Q: A lysine on a strand of the growth inhibitor PemK, from Actinomycetota, lies against this nanobody's CDR3 loop.

The target: MTTNSPRPFEVWRLEFVYEDQPKVSKVRPAIVAVVDHDKDTALVAKVTGHGPRPEFPGEVRIVDWQQAGLTKPSTARCSKTMTVPLAAFDNASRYGPLSKEDARAVEQALRDLGAIL

The starting nanobody: QVQLQESGGGLVQPGGSLRLSCAASGLTLSLVDLSWYRQAPGKERELVATTLSGFDKKQYADSVKGRFTISRDNAKNTVSLQMNSLKPEDTAVYYCNLRRDTFFVERDYWGQGTQVTVSS

The two are predicted to dock like this:
Amino acid sequence: MTTNSPRPFEVWRLEFVYEDQPKVSKVRPAIVAVVDHDKDTALVAKVTGHGPRPEFPGEVRIVDWQQAGLTKPSTARCSKTMTVPLAAFDNASRYGPLSKEDARAVEQALRDLGAIL
Amino acid sequence: QVQLQESGGGLVQPGGSLRLSCAASGLTLSLVDLSWYRQAPGKERELVATTLSGFDKKQYADSVKGRFTISRDNAKNTVSLQMNSLKPEDTAVYYCNLRRDTFFVERDYWGQGTQVTVSS
């Protein structure tokens, strides 16, 4: 059976609001890191079109960005995560899974930062 | 508007200590990444220390590990760099960098720099 719920290491476009101005929002790509069905939440990591900053932790270049459904070369910024409700995915667009190699790199960066176990 | 006020630079003898400070207004420091950079004459600007929001992850350049400590004081809205056991090669202009890096926005703010000179 195929489910529409998010799965780890998928790229989705989600709506994010400016922290001081809740009427202002943007739809941005994010990587699902962990799904918590008990709390109905997911931990997501930031995706940016800027190149990785090699001197900072958690910077992972998404090598296979086209396979993941991204429209341009992108970086997973694993130091930037957010917990979102699963309901946020109801109106979001799924792009697709990271390649195996990119998923491993993102997972390792998240573990090194302590964002996931 | 975001404003940054750097302080604490000066002349110090080798082996001495200095504490740099960067006070911010118009921005809540607990939500931003904080870094100190330095640039010596004729050299490229280099990262010295950083502390990322959310994970309290600190990272230091190899040349300063064990001697320098970055810290933030959210109540005073300041970031500091404690520099101990200073060496002549630490001589540089030191810059405070605050980066608002969210799922919504990426924006840098830079201080104007403060001179640190380590000399006999």

What surrounds that lysine?

A: It is target Lys46, and with Arg53, Arg77 and Lys80 it presents a positively charged surface to the binder. All structures and outcomes here are computed, with no experiment behind them. Numbering is sequential along each chain, not an antibody scheme. Each design mutates the reference, meaning the best binder so far.

Q: What does R100Q+D101N+T102S+F103L do?

A: It comes out far behind in the prediction, with no reliable placement. In the reference CDR3, Arg100 pairs with target Glu19, Asp101 with Lys46, Arg53 and Arg77, Thr102 makes a backbone hydrogen bond to Lys46, and Phe103 nestles among target Phe16, Val44 and Met82. Lost charge and lost bulk could both matter.

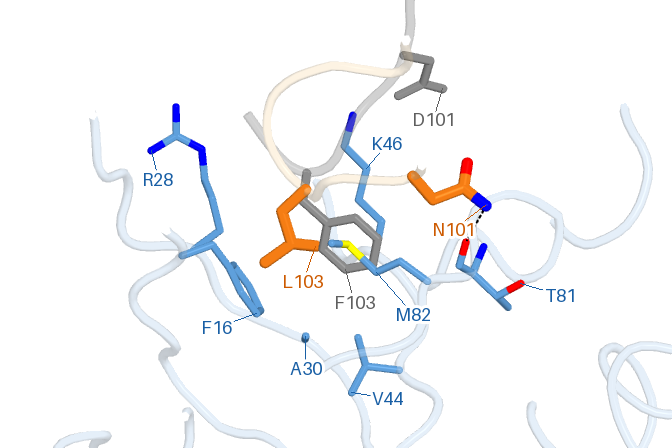
F103L and D101N, old side chains gray and new orange, with target residues including Phe16, Lys46 and Met82 in blue. These views use one predicted model apiece and draw its polar contacts as dashes; the text follows the consensus of the predictions, so the two can differ.

Q: And E106K?

A: It underperforms badly in silico. Binder Glu106 forms salt bridges with target Lys46 and Arg77 and hydrogen bonds with Thr48 and His50. Lysine probably brings repulsion, though its position is uncertain.

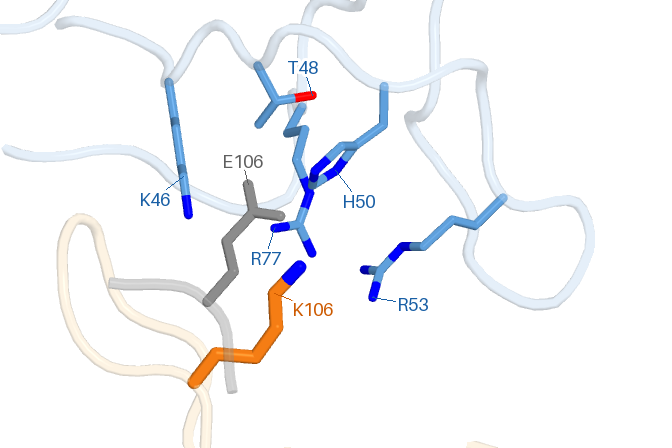
E106K with target Lys46, Thr48, His50 and Arg77.

Q: What about S53P in CDR2?

A: The prediction is about level, so the reference stays. Serine's hydrogen bond to target Lys80 gives way to a glancing contact, suggesting that this bond contributes little.

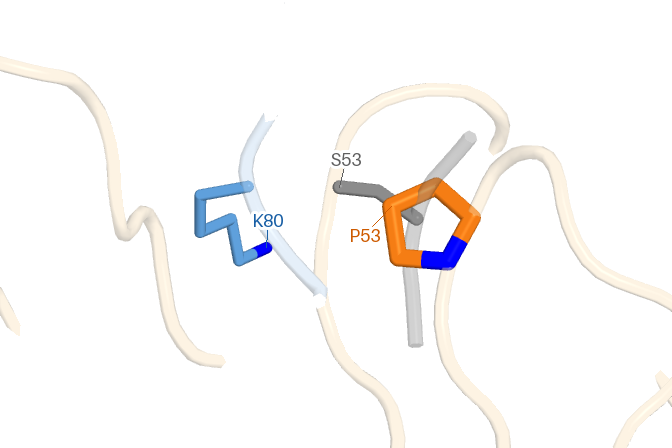
S53P beside target Lys80.

Q: And D33P in CDR1?

A: This is expected to hurt greatly, and no dependable complex emerges. Proline cannot replace binder Asp33's salt bridge to target Lys80, and may also distort the backbone.

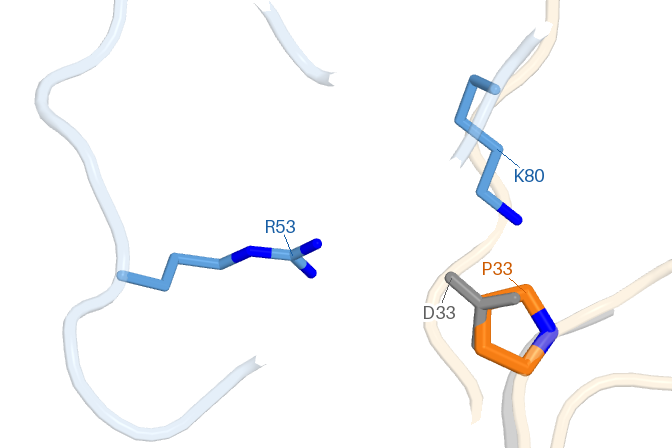
D33P laid onto the reference pose, with target Arg53 and Lys80.

Q: How does F104I fare?

A: It comes out ahead in the prediction and becomes the reference. In CDR3, isoleucine keeps phenylalanine's contacts with target Val17, Tyr18 and Lys26, while trading Val24 and Ser25 for Phe16 and Arg28. Binder Phe103 also reaches target Ala30, so the smaller, branched side chain may let the loop seat more snugly.

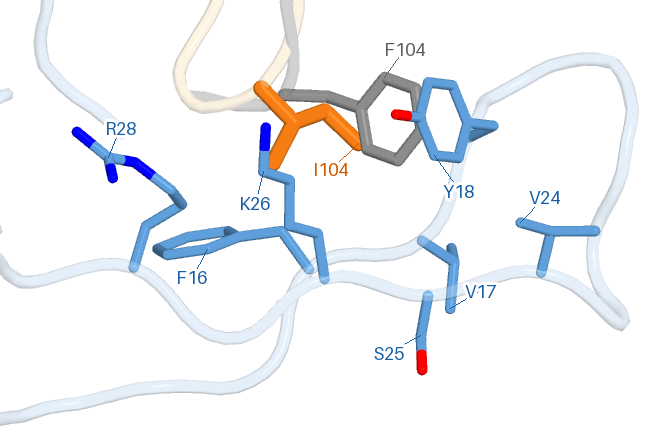
F104I with target Phe16, Val17, Tyr18, Lys26 and Arg28.

Q: What of F55Y?

A: By the model, it is less likely to bind. This CDR2 ring keeps target Leu113 but exchanges Ser79 for Pro57, perhaps shifting to accommodate its new hydroxyl.

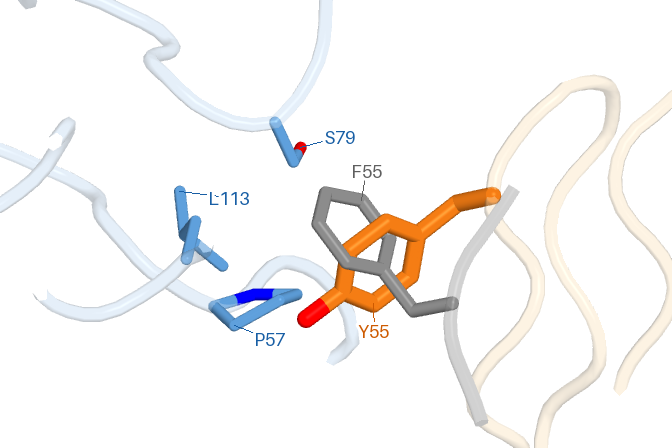
F55Y with target Pro57, Ser79 and Leu113.

Q: And R99E in CDR3?

A: It falls far behind in the prediction, without a trustworthy pose. Binder Arg99 sits near the like charges of target Arg53 and Arg77, so glutamate looks suitable. The contacts do not explain the result.

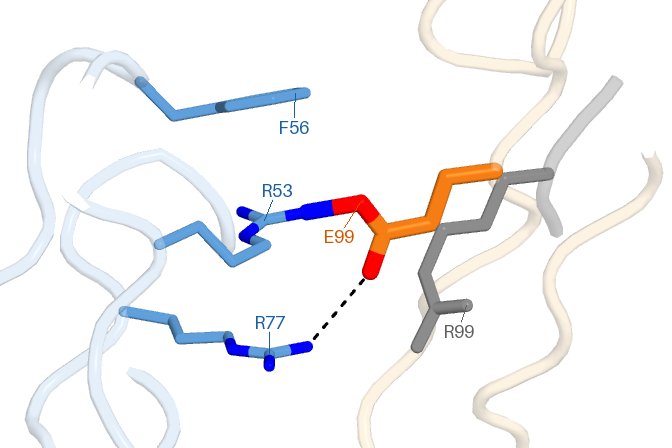
R99E with target Arg53, Phe56 and Arg77.

Q: What happens with D33E+S53Q+T102Y+I104F?

A: The design underperforms severely in silico and cannot be placed reliably. It lengthens the acid paired with target Lys80, enlarges residues beside Lys80 and Lys46, and undoes the favorable isoleucine. Crowding is plausible, but no single mutation can be blamed.

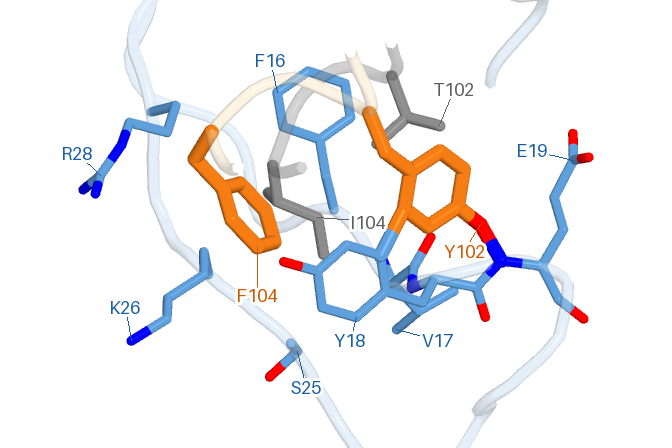
I104F and T102Y with target Phe16, Tyr18, Glu19 and Arg28.

Q: And S53E+R100K+F103Y+I104D?

A: Binding is much less likely, by the model, and the geometry is unresolved. Binder Phe103 and Ile104 both lie against target Phe16, where burying a hydroxyl and a charge could be costly. The changes facing target Lys80 and Glu19 may contribute too.

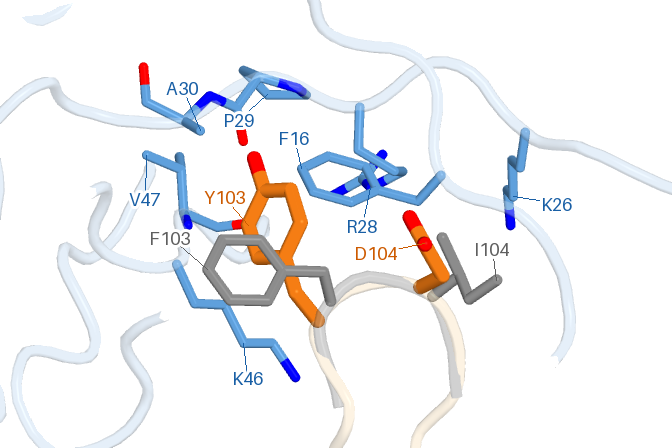
F103Y and I104D laid onto the reference pose, with target Phe16, Arg28, Ala30 and Lys46.

Q: How about D33F?

A: It lands far behind in the prediction, with no settled arrangement. Like proline, phenylalanine removes the charge paired with target Lys80, which suggests that the salt bridge matters.

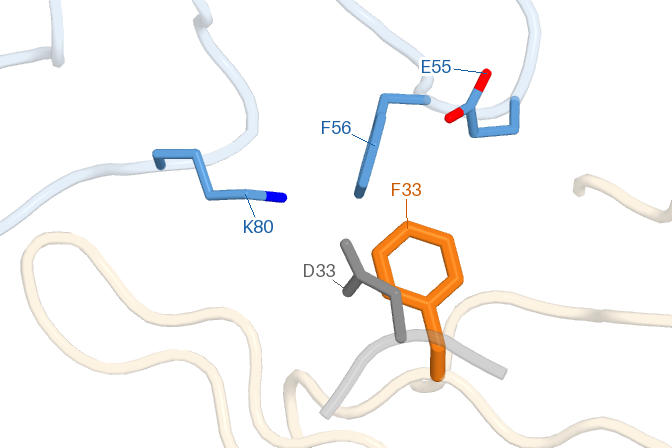
D33F with target Glu55, Phe56 and Lys80.

Q: What does S35P+L52I+K57R+V105G do?

A: It is expected to hurt substantially, leaving the docking uncertain. In the reference, Ser35 grazes target Phe56, Leu52 rests on Phe56 and Pro57, and Val105 meets Tyr18, while binder Lys57 has no steady partner. Lost packing, or a backbone disturbed by proline or glycine, could be responsible.

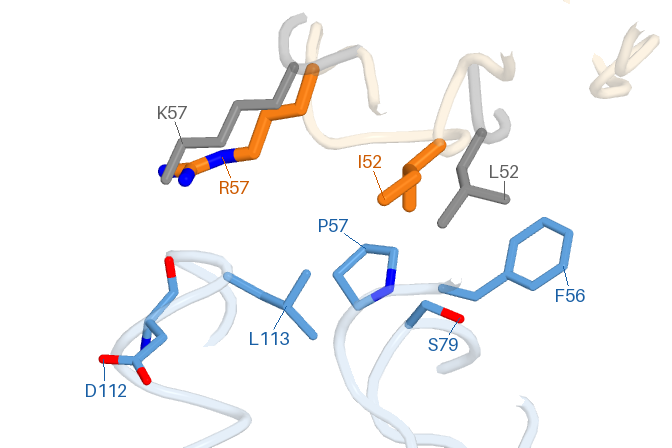
L52I and K57R laid onto the reference pose, with target Phe56, Pro57 and Leu113.

Q: And F103T alone?

A: It underperforms heavily in silico, with no credible pose. Binder Phe103 fills a site lined by target Phe16, Ala30, Val44, Ala45 and Met82. Threonine is probably too small and polar for it.

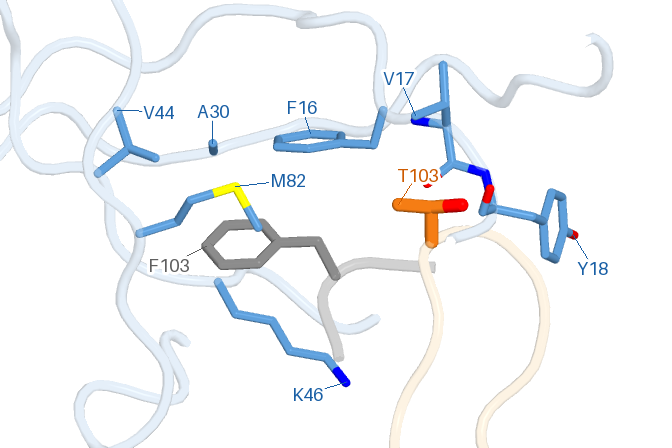
F103T laid onto the reference pose, with target Phe16, Ala30, Val44 and Met82.

Q: What about G54Q?

A: It outperforms the reference in silico and is carried forward. Glycine has no steady contact, whereas glutamine reaches from CDR2 to hydrogen-bond with target Thr81, including its backbone. Binder Phe55 gains contact with Thr81, and binder Lys57 with target Leu113. These gains apparently outweigh losing binder Arg100's salt bridge to Glu19 and Leu52's contact with Phe56.

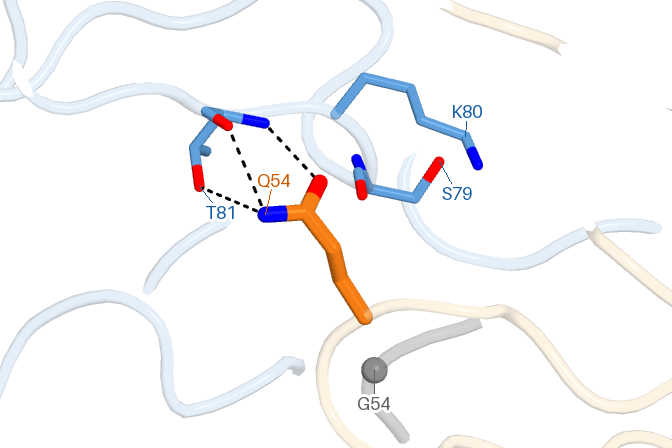
G54Q with target Ser79, Lys80 and Thr81.

Q: How does R99E fare on this reference?

A: It comes out behind in the prediction. Glutamate now forms salt bridges with target Arg53 and Arg77, and binder Leu52 gains target Ser79, so the contacts again leave the setback unexplained.

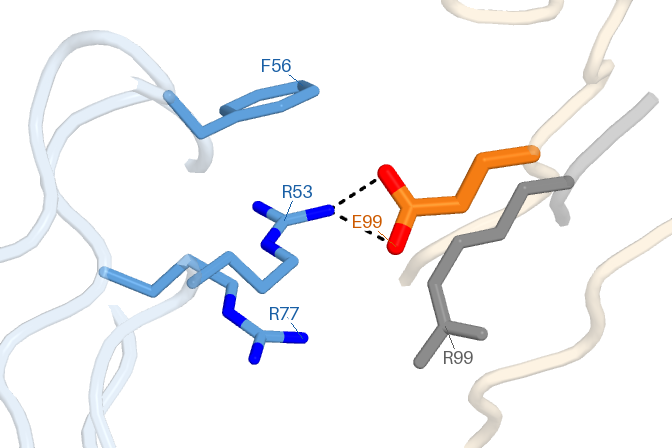
R99E beside target Arg53, Phe56 and Arg77.

Q: And E106W?

A: By the model, it is far less likely to bind. Tryptophan leans on target Arg53 but gives up the salt bridges to Lys46 and Arg77 and the hydrogen bonds to Thr48 and His50. Together with E106K, this suggests that the position needs an acid.

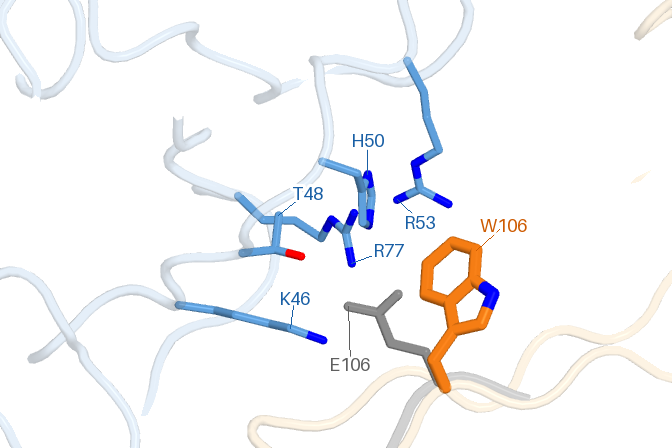
E106W with target Lys46, His50, Arg53 and Arg77.

Q: What happens with V32Y+F55Y+K57V+R99E?

A: It comes out ahead in the prediction and becomes the reference. Binder Tyr55 hydrogen-bonds to target Thr81 and adds contact with Gly114. Binder Val57 keeps target Pro57 and Leu113, Glu99 pairs with target Arg53, and position 32 still has no steady partner. Binder Gln59 also gains a hydrogen bond to the target's Glu55 backbone, though some contacts elsewhere are lost. F55Y and R99E each hurt alone on earlier references, so context seems to matter, and no single mutation earns the credit.

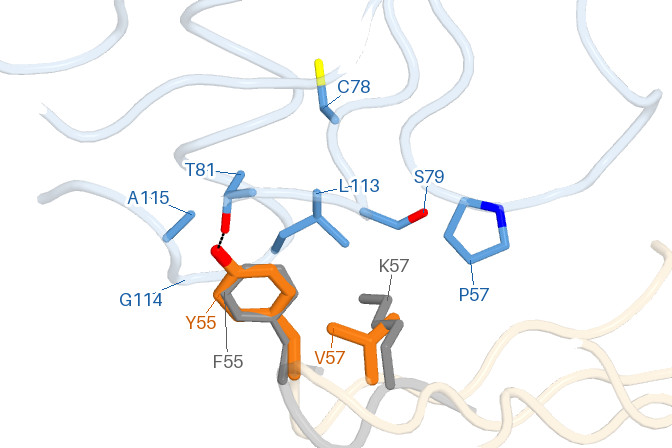
F55Y and K57V with target Pro57, Thr81, Leu113 and Gly114.

Q: And Q54G+V57S+E99Y+I104F?

A: This is expected to hurt greatly, and no convincing complex forms. It removes the side chains through which positions 54 and 99 bond to target Thr81 and Arg53, puts a polar residue by Pro57 and Leu113, and reverses F104I. Their separate effects are unknown.

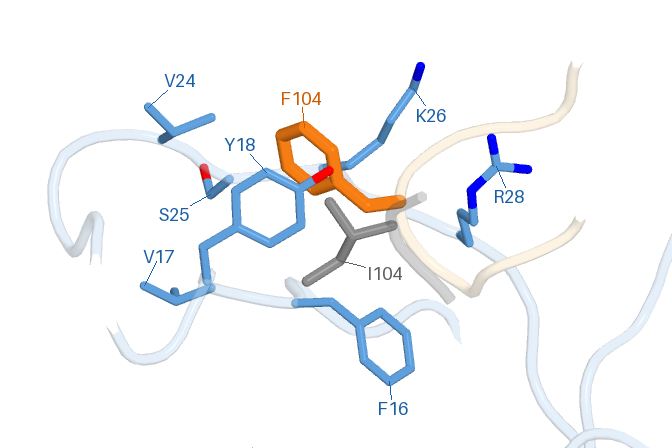
I104F with target Phe16, Val17, Tyr18 and Lys26.

Q: What about R107E?

A: It makes little difference in silico, and the reference stays. Neither side chain at this CDR3 position holds a steady contact, so the added acid probably has nothing to pair with.

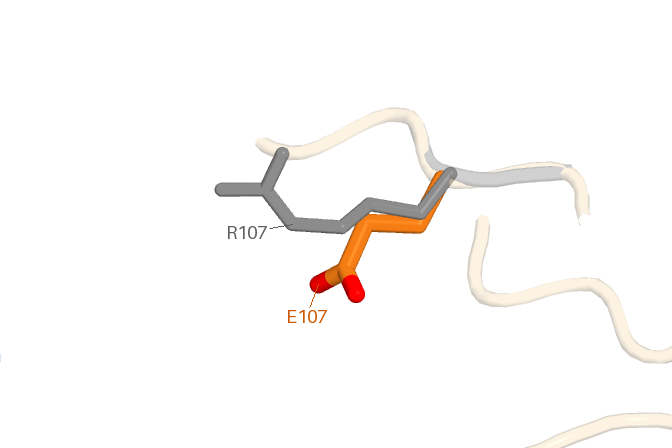
R107E, with no target residue close enough to be drawn.

Q: Which design is best overall?

A: The one carrying V32Y+G54Q+F55Y+K57V+R99E+F104I, which is far ahead of the start in the prediction and has a confidently modelled interface.

Its sequence: QVQLQESGGGLVQPGGSLRLSCAASGLTLSLYDLSWYRQAPGKERELVATTLSQYDVKQYADSVKGRFTISRDNAKNTVSLQMNSLKPEDTAVYYCNLERDTFIVERDYWGQGTQVTVSS

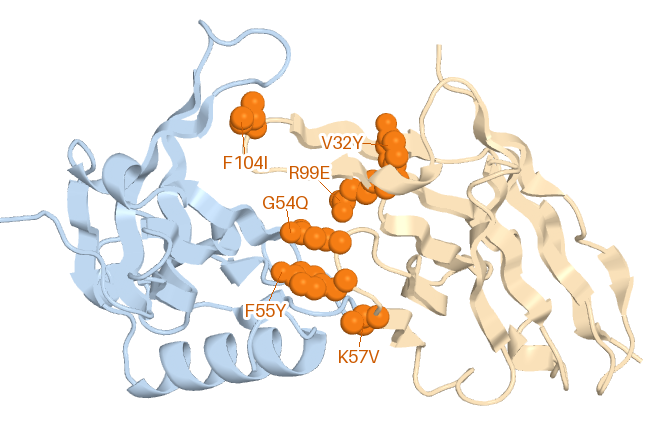
The whole final complex, target pale blue and binder pale orange, with side chains that differ from the start as orange spheres.

Q: What does this target want from a binder?

A: The predictions favor acids facing its basic residues: binder Asp33 at target Lys80, Asp101 at Lys46 and Arg77, and Glu106 at Lys46 and, in the final complex, Arg28. They favor binder Phe103 in the hydrophobic site around target Phe16, with the compact Ile104 beside it. In CDR2, they favor Gln54 bonding to target Thr81, alongside nonpolar contacts with target Phe56, Pro57 and Leu113. Binder Tyr55 and Glu99 are supported only in combination with Tyr32 and Val57. The predictions argue against removing the acids at 33 or 106, making 103 small and polar, or assuming that a new salt bridge is enough to improve a design.